The target was large ribosomal subunit protein uL10 from Thermus thermophilus.

Target sequence: MPNKRNVELLATLKENLERAQGSFFLVNYQGLPAKETHALRQALKQNGARLFVAKNTLIRLALKELGLPELDGLQGPSAVVFYEDPVAAAKTLVQFAKSNPKGIPQVKSGLLQGQILTAKDVEALAELPTMDELRAELVGVLQAPMAELVGVLGGVARELVGILEAYAEKKAA

Starting minibinder sequence: MSKEEQKEAIKNKVKRVIDRAAKKFPDDAKALKEDLEKFKSDVDKQDNPAIANVMAPLFLDKQELELAKKGKDKEFLKIIAES

This is the structural model for those sequences.
């Protein structure tokens, strides 16, 4: 018999998954003490991401009801990491795991732009430079105000490549 | 599209931008083309084209930053917009 808490969690999880548009990681956090779990939530929040803990059966049900692909790695205590910047979130998870002797949390899988990610794929994301890291190098070379440089270097290249990708996909269809 | 076709399309879009930039900035052409070849090699190492889709704008952002050191970033952004 479903209880009120599980019904509310399922509804919340489905809403978050719908808003995420295929942008999340699945992690195993077994053995992470409450203090470190709080630290992880704070680190993720600082990087535009958030942790959603739910039972594996609830996560599977939410994915199925939304027609999302079945993902590997739902064994043991799991959580969903919703991200805005895949590189920043991946770095946060990988670096946090390296900071403790048990290597927790373990990234198991995820989705990016409709593609299923493996743990190897998330590690590849973690190796990429963030935009903040690129901007820090520029500030060290130039004396221009950071706000002006951020405006010039912001998003145009990313948007253009994404637009060209979408256009090419439409023509191929 | 196959995964390999998706990666090739990504490489070709970036190549078009870099080729135009190399023509516009002859003094930077060698460095731009060398960076392009490393980018293409790094894309080829990825099994999942979604990773290449993330790599491409980051690569172009890095080229913009490098060209900004020489006052060429605004013209580079125009090249991207026209491509």
């Amino acid at each position: 018999m479903p209880n009120k808490r599980n019904v509310e969690l399922l509804a919340t999880l489905k809403e978050n998954l719908e808003r995420a548009q295929g942008s999340f990681f699945l992690v195993n956090y077994q053995g992470l003490p409450a203090k470190e779990t709080h630290a992880l939530r704070q680190a993720l929040k600082q990087n535009g991401a958030r942790l959603f803990v739910a039972k594996n059966t609830l996560i599977r049900l939410a994915l199925k009801e939304l027609g999302l692909p079945e993902l590997d790695g739902l064994q043991g205590p799991s959580a969903v990491v919703f991200y805005e910047d895949p590189v920043a979130a991946a770095k946060t998870l990988v670096q946090f795991a390296k900071s403790n002797p048990k290597g927790i949390p373990q990234v198991k899988s995820g989705l990016l732009q409709g593609q299923i990610l493996t743990a190897k794929d998330v590690e590849a994301l973690a190796e990429l430079p963030t935009m903040d890291e690129l901007r820090a190098e520029l500030v060290g070379v130039l004396q221009a105000p950071m706000a002006e440089l951020v405006g010039v270097l912001g998003g145009v290249a990313r948007e253009l490549v994404g637009i060209l990708e979408a256009y090419a996909e439409k023509k191929a269809a | 599209m196959s995964k390999e076709e998706q990666k090739e399309a990504i490489k070709n879009k970036v190549k078009r931008v870099i080729d135009r930039a190399a023509k516009k900035f002859p003094d930077d052409a060698k460095a731009l083309k060398e960076d392009l070849e490393k980018f293409k090699s790094d894309v080829d190492k990825q099994d999942n084209p979604a990773i290449a889709n993330v790599m491409a704008p980051l690569f172009l952002d890095k080229q913009e930053l490098e060209l900004a050191k020489k006052g060429k970033d605004k013209e580079f952004l125009k090249i991207i917009a026209e491509s």

All structures and binding changes described here were predicted by computation, and none was observed in an experiment.

The first trial assessed P57Q+D61E, both in helix 3 of the binder, and the variant was predicted to bind more strongly than the starting design. P57 had made no steady contact, whereas Q57 lay against target L160. The longer E61 kept the aspartate's contact with target M131 and also reached V156. The binder shifted, and its D47 lost a salt bridge to target K120. Removing a helical proline and extending the acidic side chain could each have helped, but this trial did not separate them. The variant became the reference, the best design so far and the basis for further substitutions.

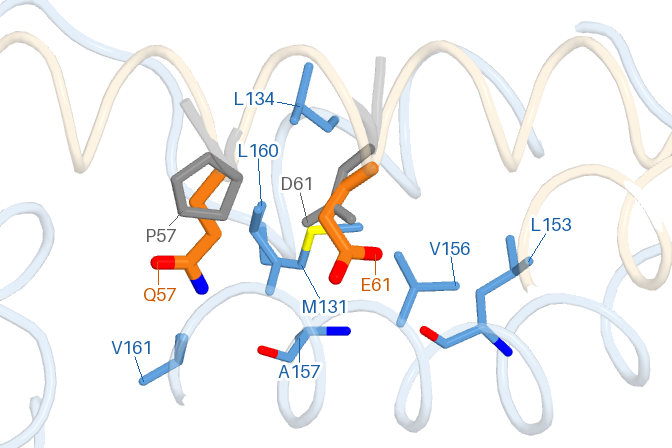
P57Q+D61E is shown near target M131, V156 and L160, with old side chains in gray, new ones in orange and target residues in blue. Dashes in these pictures mark polar contacts in a single prediction; some don't hold up in repeat predictions, and the text doesn't count them.

In trial 2, the I51V variant showed better predicted binding. Both side chains at this helix 3 position rested against target D121 and L125, so the contacts alone did not explain the gain. Valine is one methylene group smaller, and the accompanying shift in pose suggested that it let the helix settle more comfortably. I51V was carried forward.

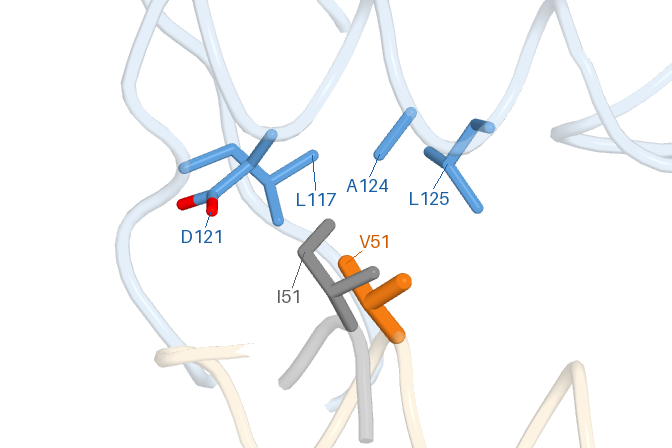
I51V is shown with target L117, D121, A124 and L125.

Trial 3 introduced L58Y, and predicted recognition of the target was far poorer than in the reference. L58, in helix 3, had met target L128. The tyrosine instead hydrogen-bonded to target D85 and touched V87, P129, T130, M131 and L134, while binder K62 gained a salt bridge to target E137. These additions did not make a better interface, perhaps because the large, polar-tipped ring fitted less well than a simple pairing of leucines. L58 was retained.

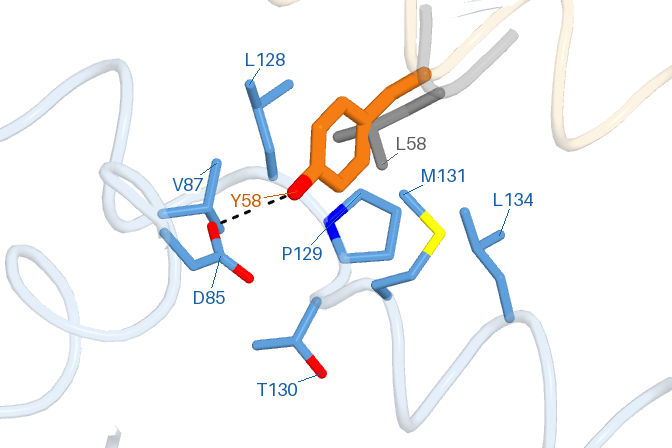
L58Y is shown with target D85, V87, L128, P129, T130, M131 and L134.

In trial 4, the computed affinity of the N48T variant came out ahead of the reference. N48, in the loop before helix 3, had hydrogen-bonded to target D121 and the backbone of I116. Threonine kept only the bond to D121, but the binder moved and engaged target Q115 through hydrogen bonds from its Q6 side chain and A50 backbone, and through packing by its P49. The compact, branched residue plausibly seated the start of the helix better. This variant became the reference.

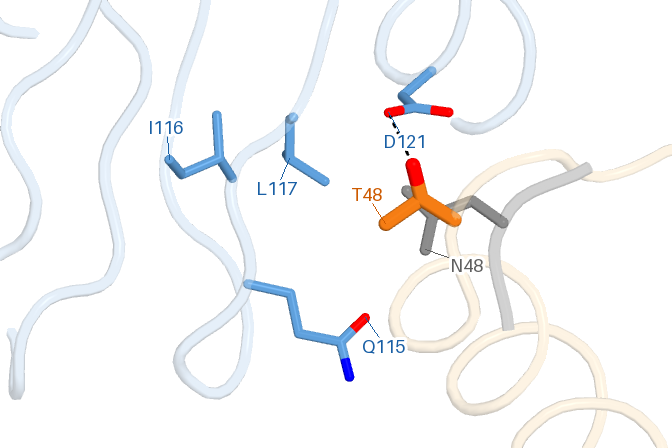
N48T is shown with target Q115, I116, L117 and D121.

With the binder carrying T48N+E64K in trial 5, affinity was expected to hold about steady. The restored asparagine regained its bond to the backbone of target I116, while binder P49 lost its packing and A50 its hydrogen bond with target Q115. In helix 3, E64 had only grazed target L149, whereas K64 hydrogen-bonded to the backbone of target V152. Given trial 4, the lysine may have offset a cost of the reversal, although it was not tested alone. Neither substitution was kept.

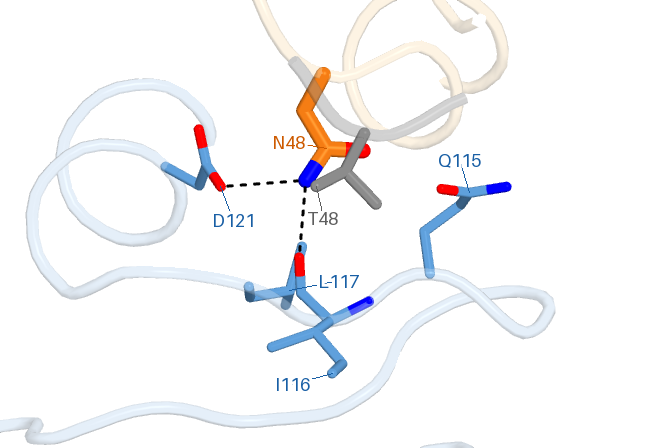
T48N is shown with target Q115, I116, L117 and D121.

Trial 6 examined mutant K62V, and predicted target binding was greatly diminished. K62, in helix 3, had leaned on target L134. The variant could not be placed on the target with confidence, so its contacts were unknown. Lysine has a long hydrocarbon stem that can cover a leucine, and the shorter valine, which also favors helices less, may have been unable to do the same. The reference kept K62.

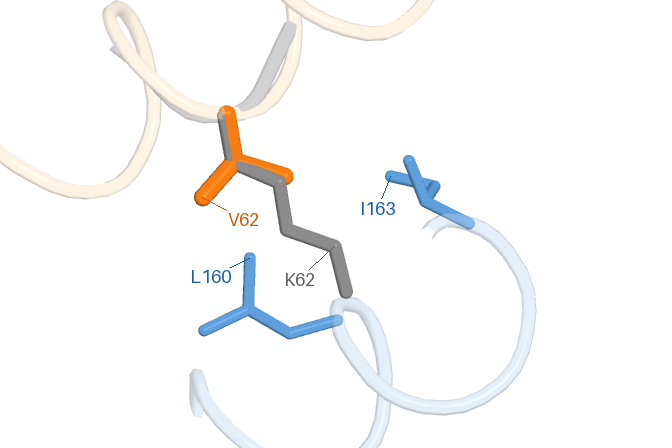
K62V is shown near target L160 and I163, with the old binder laid onto the new pose.

Target binding was assessed for N12Y in trial 7, and the variant was modelled to bind about as strongly as the reference. Neither residue at this helix 1 position made a lasting contact with the target. The pose changed and brought binder M1 against target Y167 and K171, with no evident benefit. The substitution was set aside.

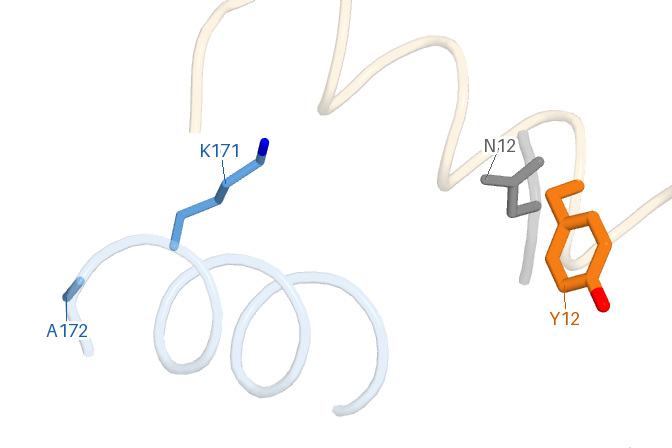
N12Y is shown with target K171 and A172.

The Q57P variant of trial 8 showed poorer predicted binding. In the current reference, Q57 had no steady partner, whereas the proline touched target L164 in a shifted pose. The loss therefore seemed to arise within the binder: proline lacks the backbone amide hydrogen that a regular helix requires, and may have distorted helix 3 here. This isolated reversal suggested that P57Q had contributed to the gain in trial 1. Q57 stayed.

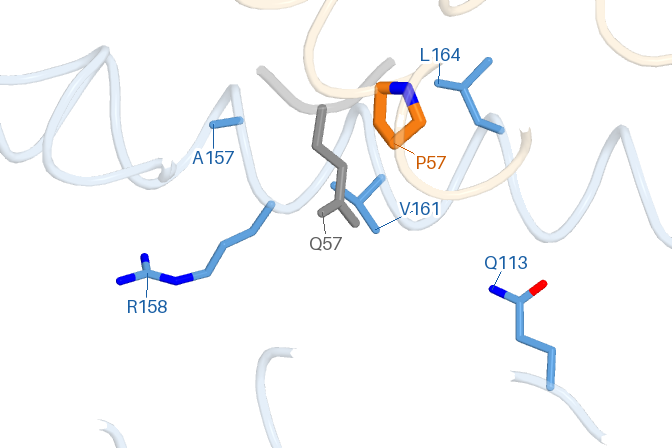
Q57P is shown with target Q113, A157, V161 and L164.

With N53Y, in trial 9, computed recognition of the target was much poorer than in the reference. N53, in helix 3, had hydrogen-bonded to target Q113 and touched L164. Tyrosine pressed against target Q113 and V161 and bonded to the backbone of A157 instead. As the binder moved, its P49 lost contact with target Q115 and its V51 with target L125. The bulky ring probably both removed a useful polar interaction and displaced the start of the helix. N53 was retained.

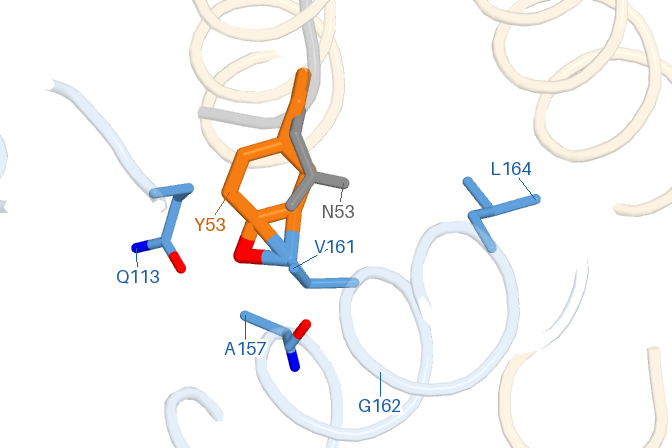
N53Y is shown with target Q113, A157, V161 and L164.

Set against the reference, the predicted affinity of the L65Q variant came out behind in trial 10. L65, further along helix 3, had nestled against target L138 and M146. Glutamine still touched target L138 and formed hydrogen bonds to E137 and the backbone of L134, but binder K62 lost its contact with target L134. The new bonds may not have repaid that loss and the cost of drawing an amide out of water onto a largely hydrophobic patch. The reference was unchanged.

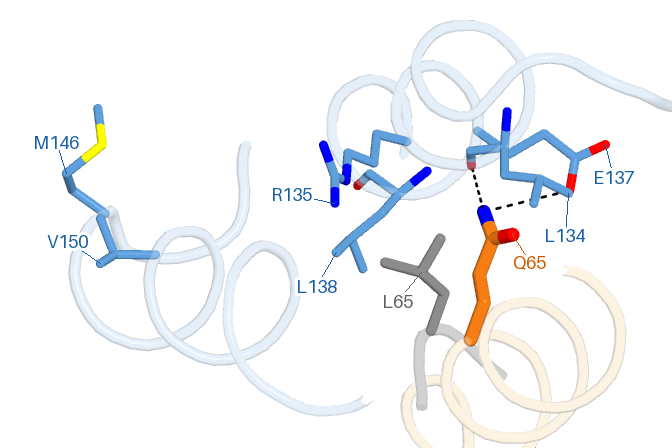
L65Q is shown with target L134, E137, L138 and M146.

When the binder carried L65P, in trial 11, its modelled affinity held roughly steady. Proline gave up the leucine's contact with target M146 but lay against E137 and L138. The pose also shifted, bringing binder M1, Q6 and A9 onto target I163. Those contacts may have compensated for any strain in the helix, or a nonpolar residue may simply have sufficed here. L65P was not adopted.

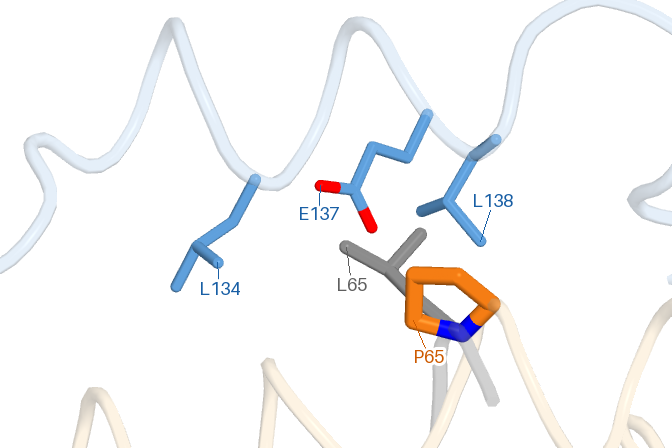
L65P is shown near target L134, E137 and L138, with the old binder laid onto the new pose.

In mutant K13V+E64Y, the subject of trial 12, predicted target binding was essentially preserved. In helix 1, V13 kept the lysine's contact with target L160 and added E159. Y64 spread across target L138, L142 and L149, where glutamate had scarcely reached L149. An aromatic ring would ordinarily suit such a leucine-rich surface, but binder K62 again parted from target L134 as the pose moved. Gains and losses may have cancelled, and the effect of each substitution remained unresolved. Neither was carried forward.

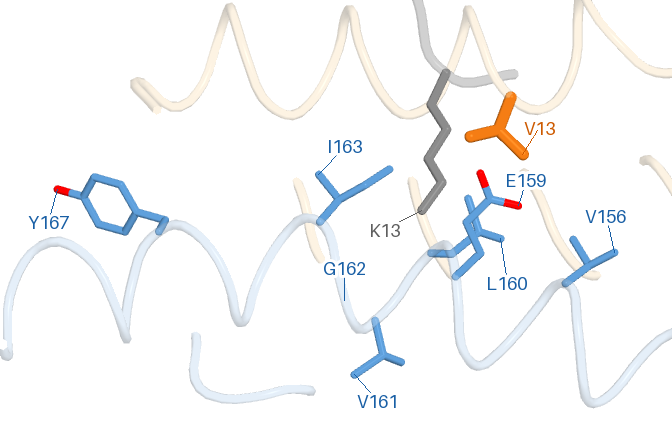
K13V is shown with target V156, E159, L160 and I163.

Trial 13 assessed Q6H+N12L, both in helix 1, and the variant was predicted to bind less strongly than the reference. Q6 had hydrogen-bonded to target Q115, whereas H6 touched target V156 and bonded to the backbone of A157. Binder position 12 still had no steady partner. In the altered pose, binder P49 left target Q115 and binder N53 lost its bond to target Q113. These changes made Q6H the likelier cause, though it was not tested alone. Both substitutions were discarded.

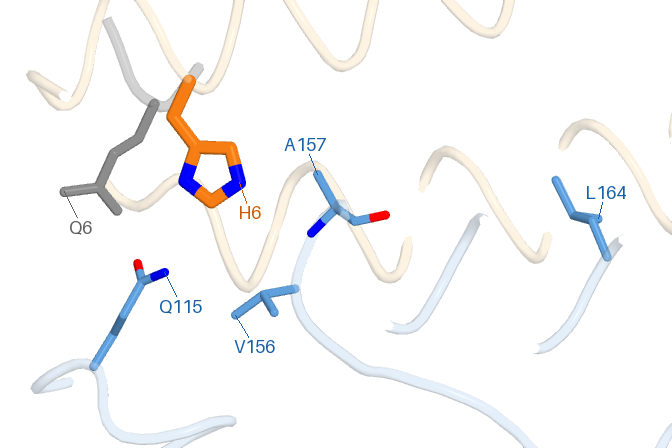
Q6H is shown with target Q115, V156, A157 and L164.

In trial 14, the L65A variant showed practically unchanged binding in the prediction. Alanine only brushed target L138 and no longer reached M146, while a shift brought binder M1 against target Y167 and K171. Since both alanine and proline were tolerated, the penalty for glutamine seemed to reflect its polarity, or the rearrangement it caused, more than the loss of leucine's bulk. The reference kept L65.

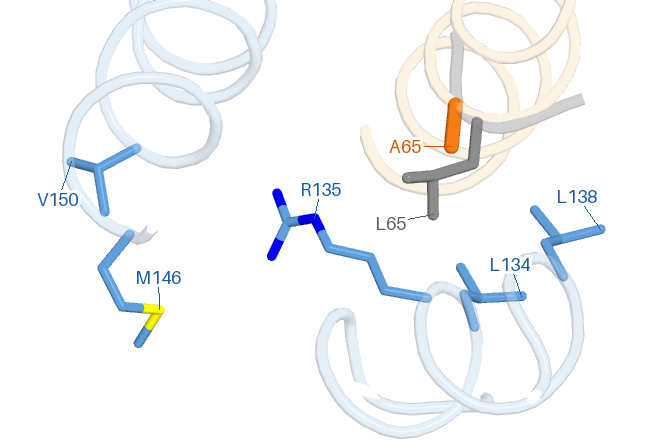
L65A is shown with target L134, L138 and M146.

The best design overall was the reference established in trial 4, N48T+I51V+P57Q+D61E. It was predicted to bind far better than the starting design, and its interface was modelled with confidence.

Final minibinder sequence: MSKEEQKEAIKNKVKRVIDRAAKKFPDDAKALKEDLEKFKSDVDKQDTPAVANVMAQLFLEKQELELAKKGKDKEFLKIIAES

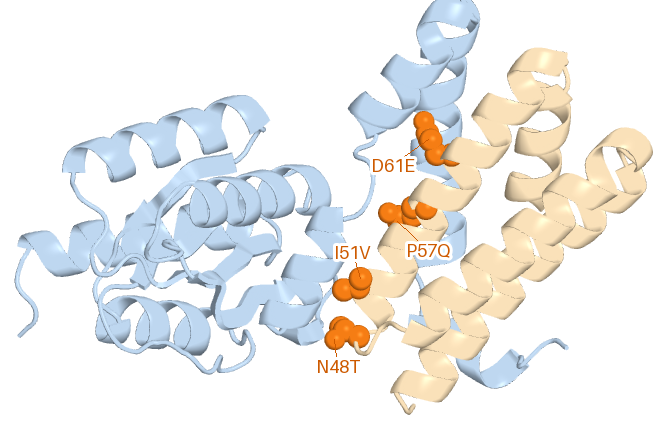
The whole final complex is shown with the target in pale blue, the binder in pale orange and the side chains that differ from the start as orange spheres.

The predictions favored a binder that laid helix 3 along the target's leucine-rich surface, using aliphatic side chains of modest size. Binder A50, V51 and V54 together covered target L112 and L125, with valine preferred to isoleucine at position 51. Binder M55 and L58 met target L128, and the long stem of binder K62 met target L134. Binder L77 and I80, in helix 4, extended the hydrophobic contact to target L149, L153 and V156, although they were never varied.

Around the start of helix 3, the predictions favored polar contacts: binder D47 with target K120, binder T48 with target D121, binder N53 with target Q113, and binder Q6 and the A50 backbone with target Q115. Binder position 57 did better with helix-compatible glutamine, even without a steady contact, and position 65 accepted nonpolar residues of different sizes. The predictions disfavored proline at 57, glutamine at 65 and the Q6H+N12L pair, and weighed most heavily against tyrosine at 53 or 58 and valine at 62.